The target is a bacterial SRPBCC family protein.

Target sequence: MRISKISDNYRKSITSKIQLSFNVEHIWKAISKESNLELFHPYCKRNPILIWNDDGHEDEIHYMNGFVLKRKFVAWKKNVGYDLVIGNQKHEQSFVSWRLTEFEKPEICSLSISIYPYLFNLGLKFYDRIPFELYIRPKLSSYLDSVLGGLKWHLDNNKPTPKNHFGPHKWFS

Starting minibinder sequence: GLDPSVLDSLDDETIDRLERSAFQRLMFGQPLEYASADGTEIHTIDDDDVSEEEREEIIAYAFAVLPDAYERERRRAQ

Structure prediction before any mutation:
Amino acid sequence: MRISKISDNYRKSITSKIQLSFNVEHIWKAISKESNLELFHPYCKRNPILIWNDDGHEDEIHYMNGFVLKRKFVAWKKNVGYDLVIGNQKHEQSFVSWRLTEFEKPEICSLSISIYPYLFNLGLKFYDRIPFELYIRPKLSSYLDSVLGGLKWHLDNNKPTPKNHFGPHKWFS
Amino acid sequence: GLDPSVLDSLDDETIDRLERSAFQRLMFGQPLEYASADGTEIHTIDDDDVSEEEREEIIAYAFAVLPDAYERERRRAQ
């Protein structure tokens, strides 16, 4: 379920999900605290906050390769998920949605991350030049799987997930 | 200035760097890196004050870089 209508401005998305053997409140605490990406995101070097209070959430993700993106959270619902725009603030921002769903057993949850790439909002003259299903989707799926797998590893081991734990990523590390 | 055919003369490490930059520009608006015409230098385009025409050239170049890197990766996997 979407929290925000911003995703209506995007044409394509990639979604990955994982099953976690923890209750929803436990997982929510792990993904909603300040600088949380430092603990579980295998490609994140630093995750400084800019705004993190009841008025809003904004942070940065600093990748292992020196790449820096700002995250601006546009929807936030405790134990359900959050929506954000991510980019370097000038024009071209992608949209990302994180969602928690409880299974029949309350100690098991599904967490999904959906990314809506801005590059598919560029004019039709550019759209067909990139093999989305053969190149972009697999690479972004691999990235999202590693982020989710990093969270699972972190929760299972109660330790920060090692950087590049699932191997380096061509675009992010 | 922007000429994707320069990639034909570059080594794989440099092509990977330029592909990463093209991807980051198209997805997230990061400044674009590109190779000089002779392939010996890497330059960065500052997007803060480019014209709309320059922006379209940057986007077209970035889209040309990604398919070339994909084709090279696919061939190596065979």

All structures and binding effects described here are computed, not measured.

## Variant 1: Arg25Asn

Arg25Asn, in the binder's second helix, is expected to reduce affinity. Arg25 forms a salt bridge with target Glu92, whereas the shorter, neutral asparagine finds no lasting partner. Losing the charge pair is the likely cause, though the binder also gives up packing against target Leu119 and Leu122 while gaining some nearby. The starting design remains the running best.

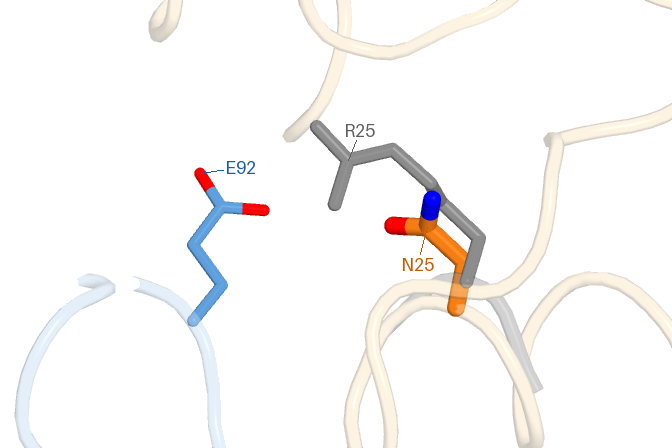
Arg25Asn is shown with the old side chain in gray, the new one in orange and target Glu92 in blue. Throughout, dashed lines are the polar contacts of just the one model drawn; the description keeps to bonds found in a majority of the models.

## Variant 2: Arg20Trp

With Arg20Trp in helix 2, the design is predicted to bind much more weakly. Both side chains rest against target Trp171, but the neighboring binder Glu19 loses its hydrogen bond and packing with target Tyr135 and its salt bridge to target Lys170. The bulky indole may disturb this polar cluster. Arg20 stays.

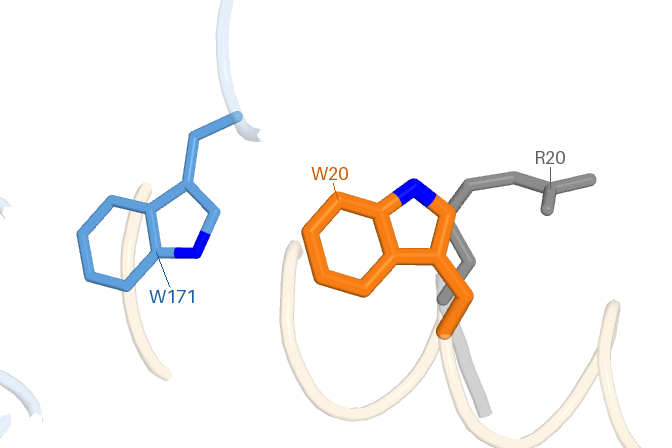
Arg20Trp appears beside target Trp171, with the old binder laid onto the new pose.

## Variant 3: Pro31Ala

The loop change Pro31Ala is expected to enhance affinity. Proline only grazes target Asn88 and alanine makes no persistent contact, so the benefit looks indirect. Binder Leu26 gains a backbone-to-backbone hydrogen bond with target Leu119, and binder Glu19 now packs against target Trp171, although binder Asp47 comes near the like-charged target Glu92. Removing proline's backbone constraint may let helix 2 settle better. This variant becomes the running best.

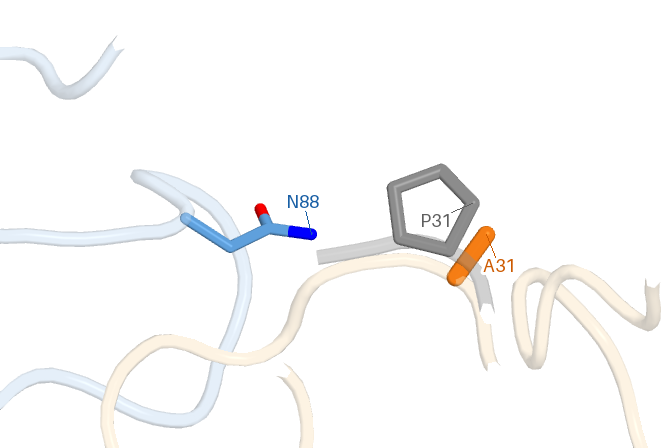
Pro31Ala is shown near target Asn88.

## Variant 4: Glu19Asn, Arg20Phe, Phe23Asn

Together, the helix 2 changes Glu19Asn, Arg20Phe and Phe23Asn are expected to reduce affinity sharply. No reliable bound arrangement emerges, so only the old contacts offer clues. Binder Glu19 bonds to target Tyr135, Lys170 and Trp171, binder Phe23 lies against target Leu140, Trp171 and Phe172, and binder Arg20 makes only glancing contact. Removing both a charge and a hydrophobic surface plausibly undermines this patch, but no single change can be blamed. None is kept.

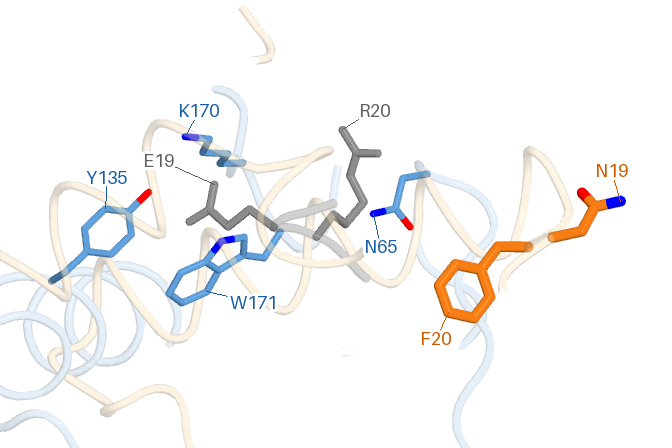
Glu19Asn and Arg20Phe are laid onto the earlier design's pose, with target Asn65, Tyr135, Lys170 and Trp171.

## Variant 5: Phe23Trp, Leu26Phe, Tyr70Leu

This variant combines Phe23Trp and Leu26Phe in helix 2 with Tyr70Leu in helix 3, and is predicted to bind far more weakly. Trp23 trades target Leu140 for Phe67, Phe26 adds target Phe120, and Leu70 keeps target Tyr135 but loses Leu134. Hydrogen bonds from binder Phe28 to target Asn88 and from binder Arg55 to target Tyr118 also disappear. The larger rings may displace helix 2, though their effect cannot be separated from the loss of Tyr70. The running best stands.

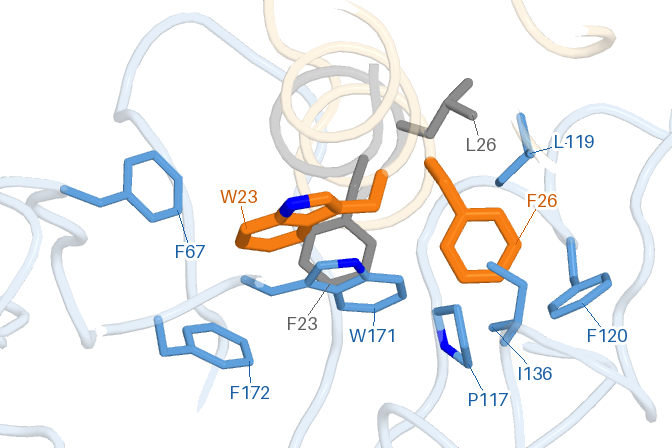
Leu26Phe and Phe23Trp are shown among target residues including Phe67, Leu119, Phe120, Trp171 and Phe172.

## Variant 6: Phe28His

Phe28His, at the end of helix 2, is expected to reduce affinity greatly. Histidine retains the backbone hydrogen bond to target Asn88 and the packing against target Leu69, Ile86 and Gly87, but loses target Phe67 and Ser94. Binder Met27 also leaves target Leu140, and binder Arg55 loses its hydrogen bond to target Tyr118. Burying a polar imidazole on this largely nonpolar surface may be costly. Phe28 is retained.

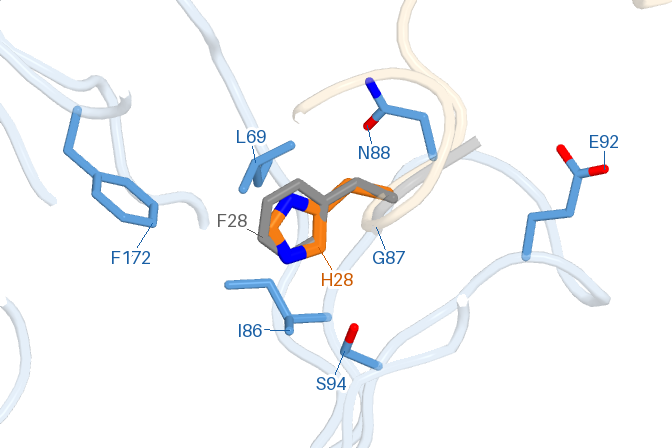
Phe28His is drawn with target Leu69, Ile86, Gly87, Asn88, Glu92, Ser94 and Phe172.

## Variant 7: Asp16Glu, Met27Ala, Glu56Tyr

A design carrying Asp16Glu and Met27Ala in helix 2 and Glu56Tyr in helix 3 is predicted to bind much more weakly. Its placement on the target is uncertain. In the running best, binder Met27 reaches target Pro117, Leu119 and Leu140, while binder Asp16 and Glu56 pair with target Lys170 and Lys125, respectively. Alanine would probably leave a hydrophobic gap and tyrosine removes a charge, but their shares of the loss are unknown. All three changes are dropped.

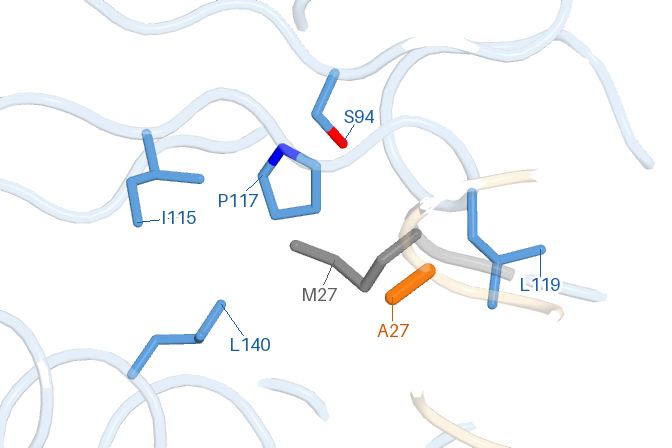
Met27Ala appears among target Ser94, Ile115, Pro117, Leu119 and Leu140.

## Variant 8: Tyr70Ile

On its own, Tyr70Ile in helix 3 is expected to reduce affinity substantially. Tyrosine lies against target Leu134 and Tyr135, whereas isoleucine meets target Pro131 and Tyr135. Binder Ile59 and Phe63 lose target Leu122, and binder Glu19 stops packing against target Trp171. A short, branched side chain may replace the broad ring poorly and shift the helix. Tyr70 stays.

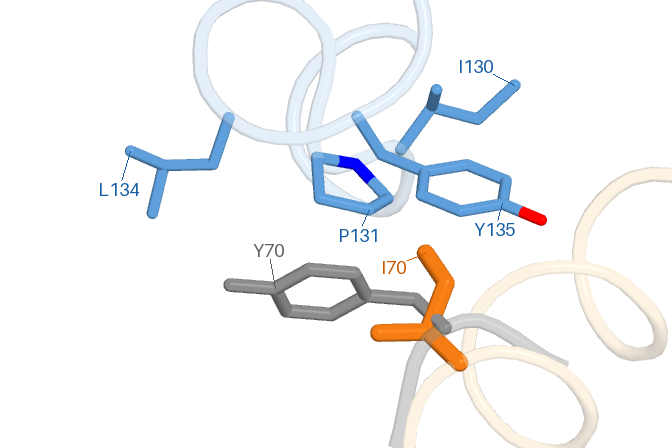
Tyr70Ile is shown with target Ile130, Pro131, Leu134 and Tyr135.

## Variant 9: Phe28Thr

Phe28Thr is expected to leave affinity about the same. Like histidine at this helix 2 position, threonine keeps target Leu69, Ile86 and Gly87 and the backbone bond to target Asn88, while losing target Phe67 and Ser94. An aromatic ring therefore seems dispensable, but the contacts do not explain why threonine fares so much better than histidine. The running best keeps Phe28.

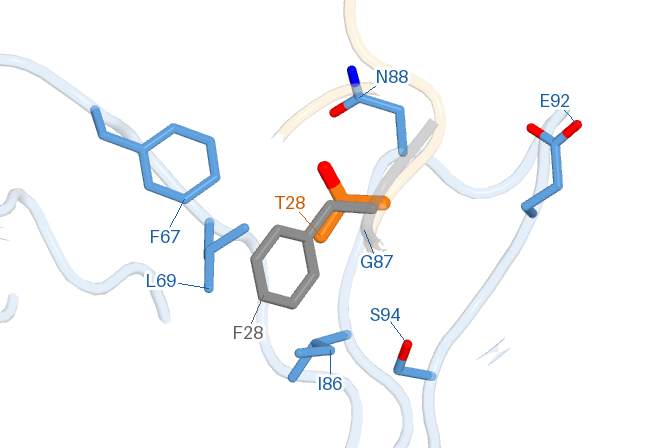
Phe28Thr is drawn with target Phe67, Leu69, Ile86, Gly87, Asn88, Glu92 and Ser94.

## Variant 10: Gln24Leu, Tyr70Trp, Glu73Trp

With Gln24Leu in helix 2 and Tyr70Trp and Glu73Trp in helix 3, the binder is predicted to bind more weakly. Leu24 still meets target Phe67, and Trp70 keeps tyrosine's partners while adding target Pro131. Trp73, however, only skims target Tyr135, giving up glutamate's hydrogen bond to it and salt bridges to target Lys139 and Lys170. Removing an acid beside these lysines is the likeliest cost, although it is not tested alone. The changes are set aside.

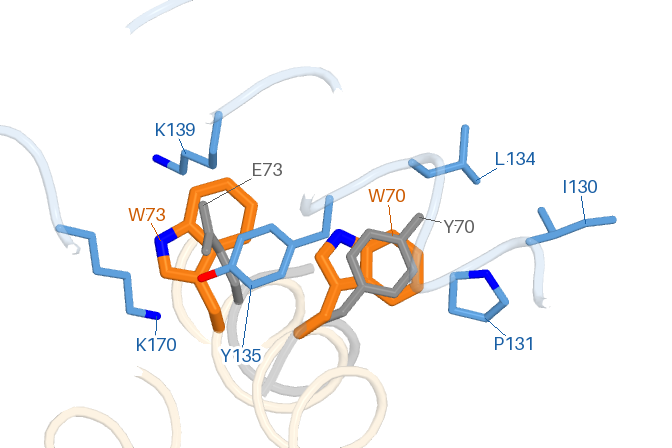
Tyr70Trp and Glu73Trp appear with target Ile130, Pro131, Leu134, Tyr135, Lys139 and Lys170.

## Variant 11: Glu19Ala, Phe23Tyr, Leu26Gly

Combining Glu19Ala, Phe23Tyr and Leu26Gly in helix 2 is expected to reduce affinity severely. The complex cannot be modelled with confidence. Alanine lacks the carboxylate that engages target Tyr135, Lys170 and Trp171, and tyrosine brings a hydroxyl toward nonpolar target Leu140 and Phe172. Glycine removes the side chain lying against target Leu119 and may loosen the helix. Any of these could contribute, and none is carried forward.

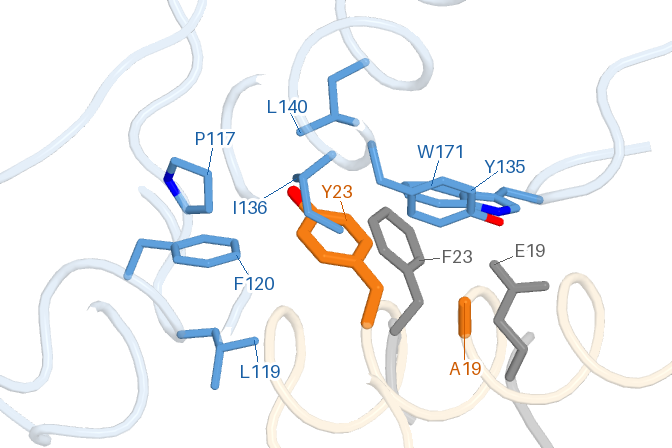
Phe23Tyr and Glu19Ala are shown with target residues including Leu119, Tyr135, Ile136, Leu140 and Trp171.

## Variant 12: Phe63Tyr

The helix 3 variant Phe63Tyr is predicted to bind more weakly. The ring keeps target Phe126 and exchanges target Leu122 for Ile130. Farther away, binder Asp16 loses its salt bridge to target Lys170, binder Glu19 its packing against target Trp171, and binder Glu73 its hydrogen bond to target Tyr135. Accommodating a hydroxyl in this hydrophobic patch may pull the binder out of position. The running best is unchanged.

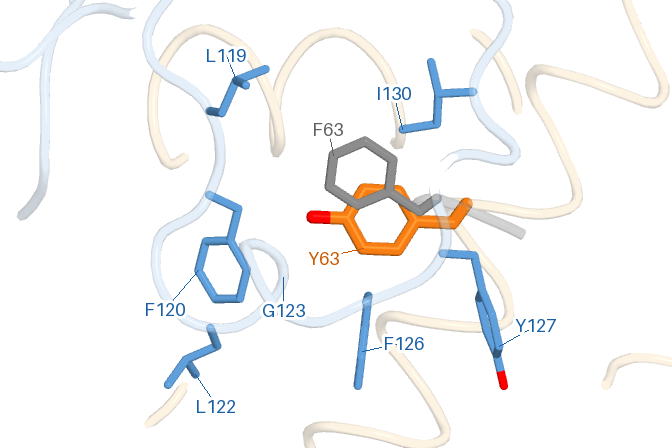
Phe63Tyr is drawn among target residues including Leu122, Phe126, Tyr127 and Ile130.

## Variant 13: Glu19Asp, Phe63Met, Leu66Ile

Glu19Asp in helix 2, joined by Phe63Met and Leu66Ile in helix 3, is expected to enhance affinity. Asp19 preserves glutamate's hydrogen bonds and salt bridge, with less packing. Met63 lies against target Phe126, Tyr127 and Ile130, and Ile66 engages target Ile130 and Tyr135, whereas leucine only brushes the surface. A better hydrophobic fit along helix 3 may outweigh the lost polar links from binder Glu56 to target Lys125 and from binder Glu73 to target Tyr135. The three changes share the credit and enter the running best.

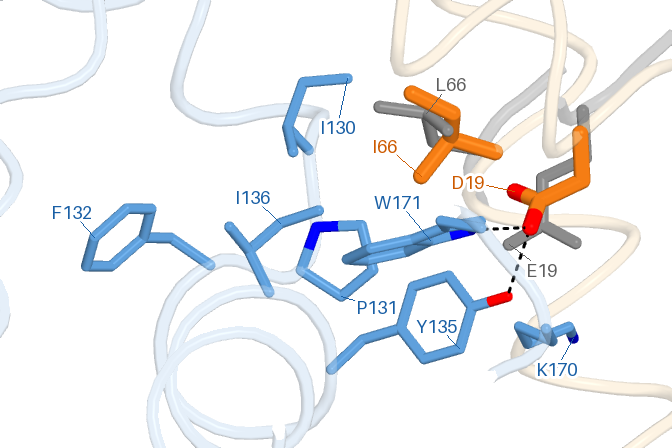
Glu19Asp and Leu66Ile appear with target residues including Ile130, Tyr135, Ile136, Lys170 and Trp171.

## Variant 14: Ile59Leu

Predicted affinity is essentially unchanged by Ile59Leu in helix 3. Isoleucine touches target Leu124, while leucine meets target Leu122 and Phe126, and binder Met63 adds target Arg129. This looks like an even exchange of nonpolar packing. The running best keeps Ile59.

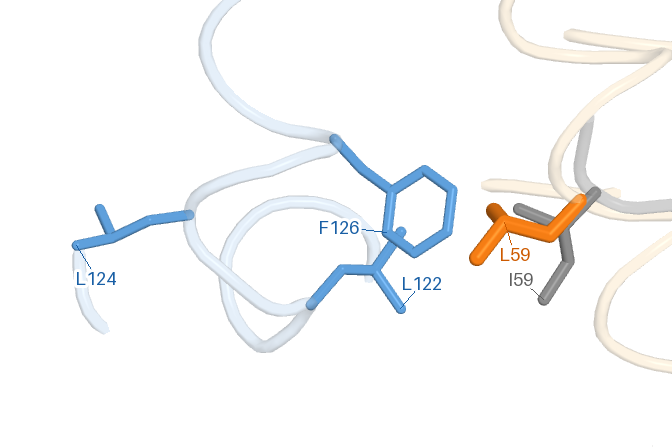
Ile59Leu is shown beside target Leu122, Leu124 and Phe126.

## Variant 15: Met27Gln, Phe28Thr, Ala69Leu

Met27Gln and Phe28Thr in helix 2, with Ala69Leu in helix 3, give a design predicted to bind far more weakly. It has no dependable bound model. In the running best, binder Met27 nestles against target Ile115, Pro117 and Leu119, and binder Ala69 hardly reaches target Tyr135. Since Phe28Thr alone is tolerated in an earlier background, suspicion falls on polar glutamine in methionine's hydrophobic site, though the larger Leu69 or the combination could also matter. None is kept.

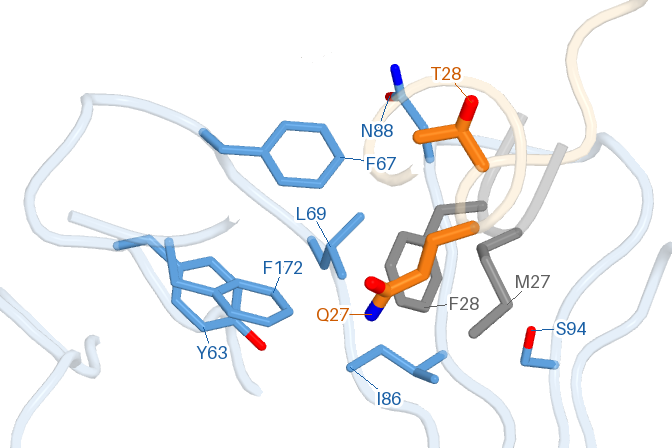
Phe28Thr and Met27Gln are drawn with target Tyr63, Phe67, Leu69, Ile86, Asn88, Ser94 and Phe172.

## Variant 16: Asp19Glu, Phe23Ile, Met63Ala

With Asp19Glu and Phe23Ile in helix 2 and Met63Ala in helix 3, the design is predicted to bind more tightly. Glu19 regains packing against target Lys170 and Trp171. Ile23 keeps target Trp171 but loses Leu140 and Phe172, while Ala63 keeps target Phe126 and Ile130 but loses Tyr127. Binder Glu56 recovers its salt bridge to target Lys125. Smaller nonpolar side chains may let both helices seat better, but no change is isolated. All three are carried forward.

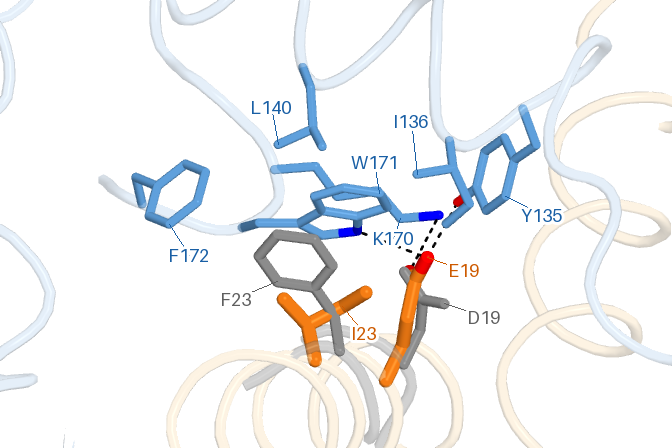
Asp19Glu and Phe23Ile appear with target Tyr135, Ile136, Leu140, Lys170, Trp171 and Phe172.

## The overall best

Variant 16 ranks highest and is predicted to bind far more tightly than the starting design, with a confidently modelled interface. Its net changes are Phe23Ile, Pro31Ala, Phe63Ala and Leu66Ile.

Final sequence: GLDPSVLDSLDDETIDRLERSAIQRLMFGQALEYASADGTEIHTIDDDDVSEEEREEIIAYAAAVIPDAYERERRRAQ

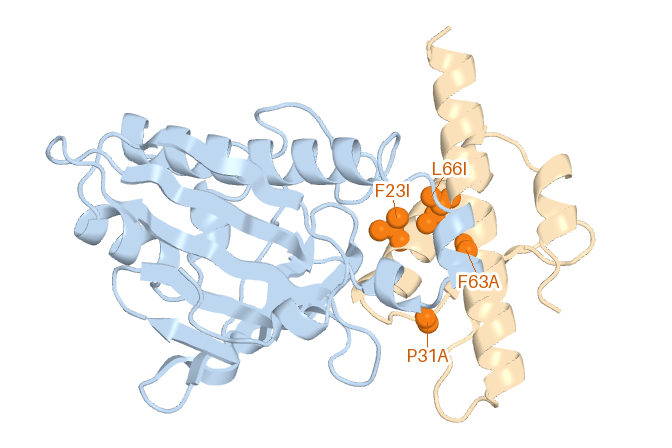
The whole final complex shows the target in pale blue and the binder in pale orange, with side chains that differ from the start as orange spheres.

## What this target wants from a binder

The predictions favor acidic binder residues around target Tyr135, Lys139, Lys170 and Trp171: Asp16, Glu73, and either glutamate or aspartate at position 19. They also favor binder Arg25 opposite target Glu92.

On helix 2, the favored designs keep nonpolar side chains at binder positions 23, 26 and 27, with Met27 against target Pro117 and Leu119, although this evidence comes from combined changes. The backbone of binder residues 26 to 29 hydrogen-bonds to target Leu119, Ser94, Asn88 and Glu92. Binder position 28 accepts phenylalanine or threonine, and alanine is preferred to proline at position 31.

On helix 3, the predictions favor modest nonpolar side chains facing the target's surface from Leu122 to Tyr135: isoleucine or leucine at binder position 59, alanine or methionine at 63, and isoleucine at 66. Binder Tyr70 is best retained against target Leu134 and Tyr135.

The predictions argue against the single binder changes Arg20Trp, Arg25Asn, Phe28His, Phe63Tyr and Tyr70Ile, and against combinations that remove the acid at 19 or 73 or replace Met27. Overall, they favor matched charges and compact hydrophobic packing over added aromatic bulk.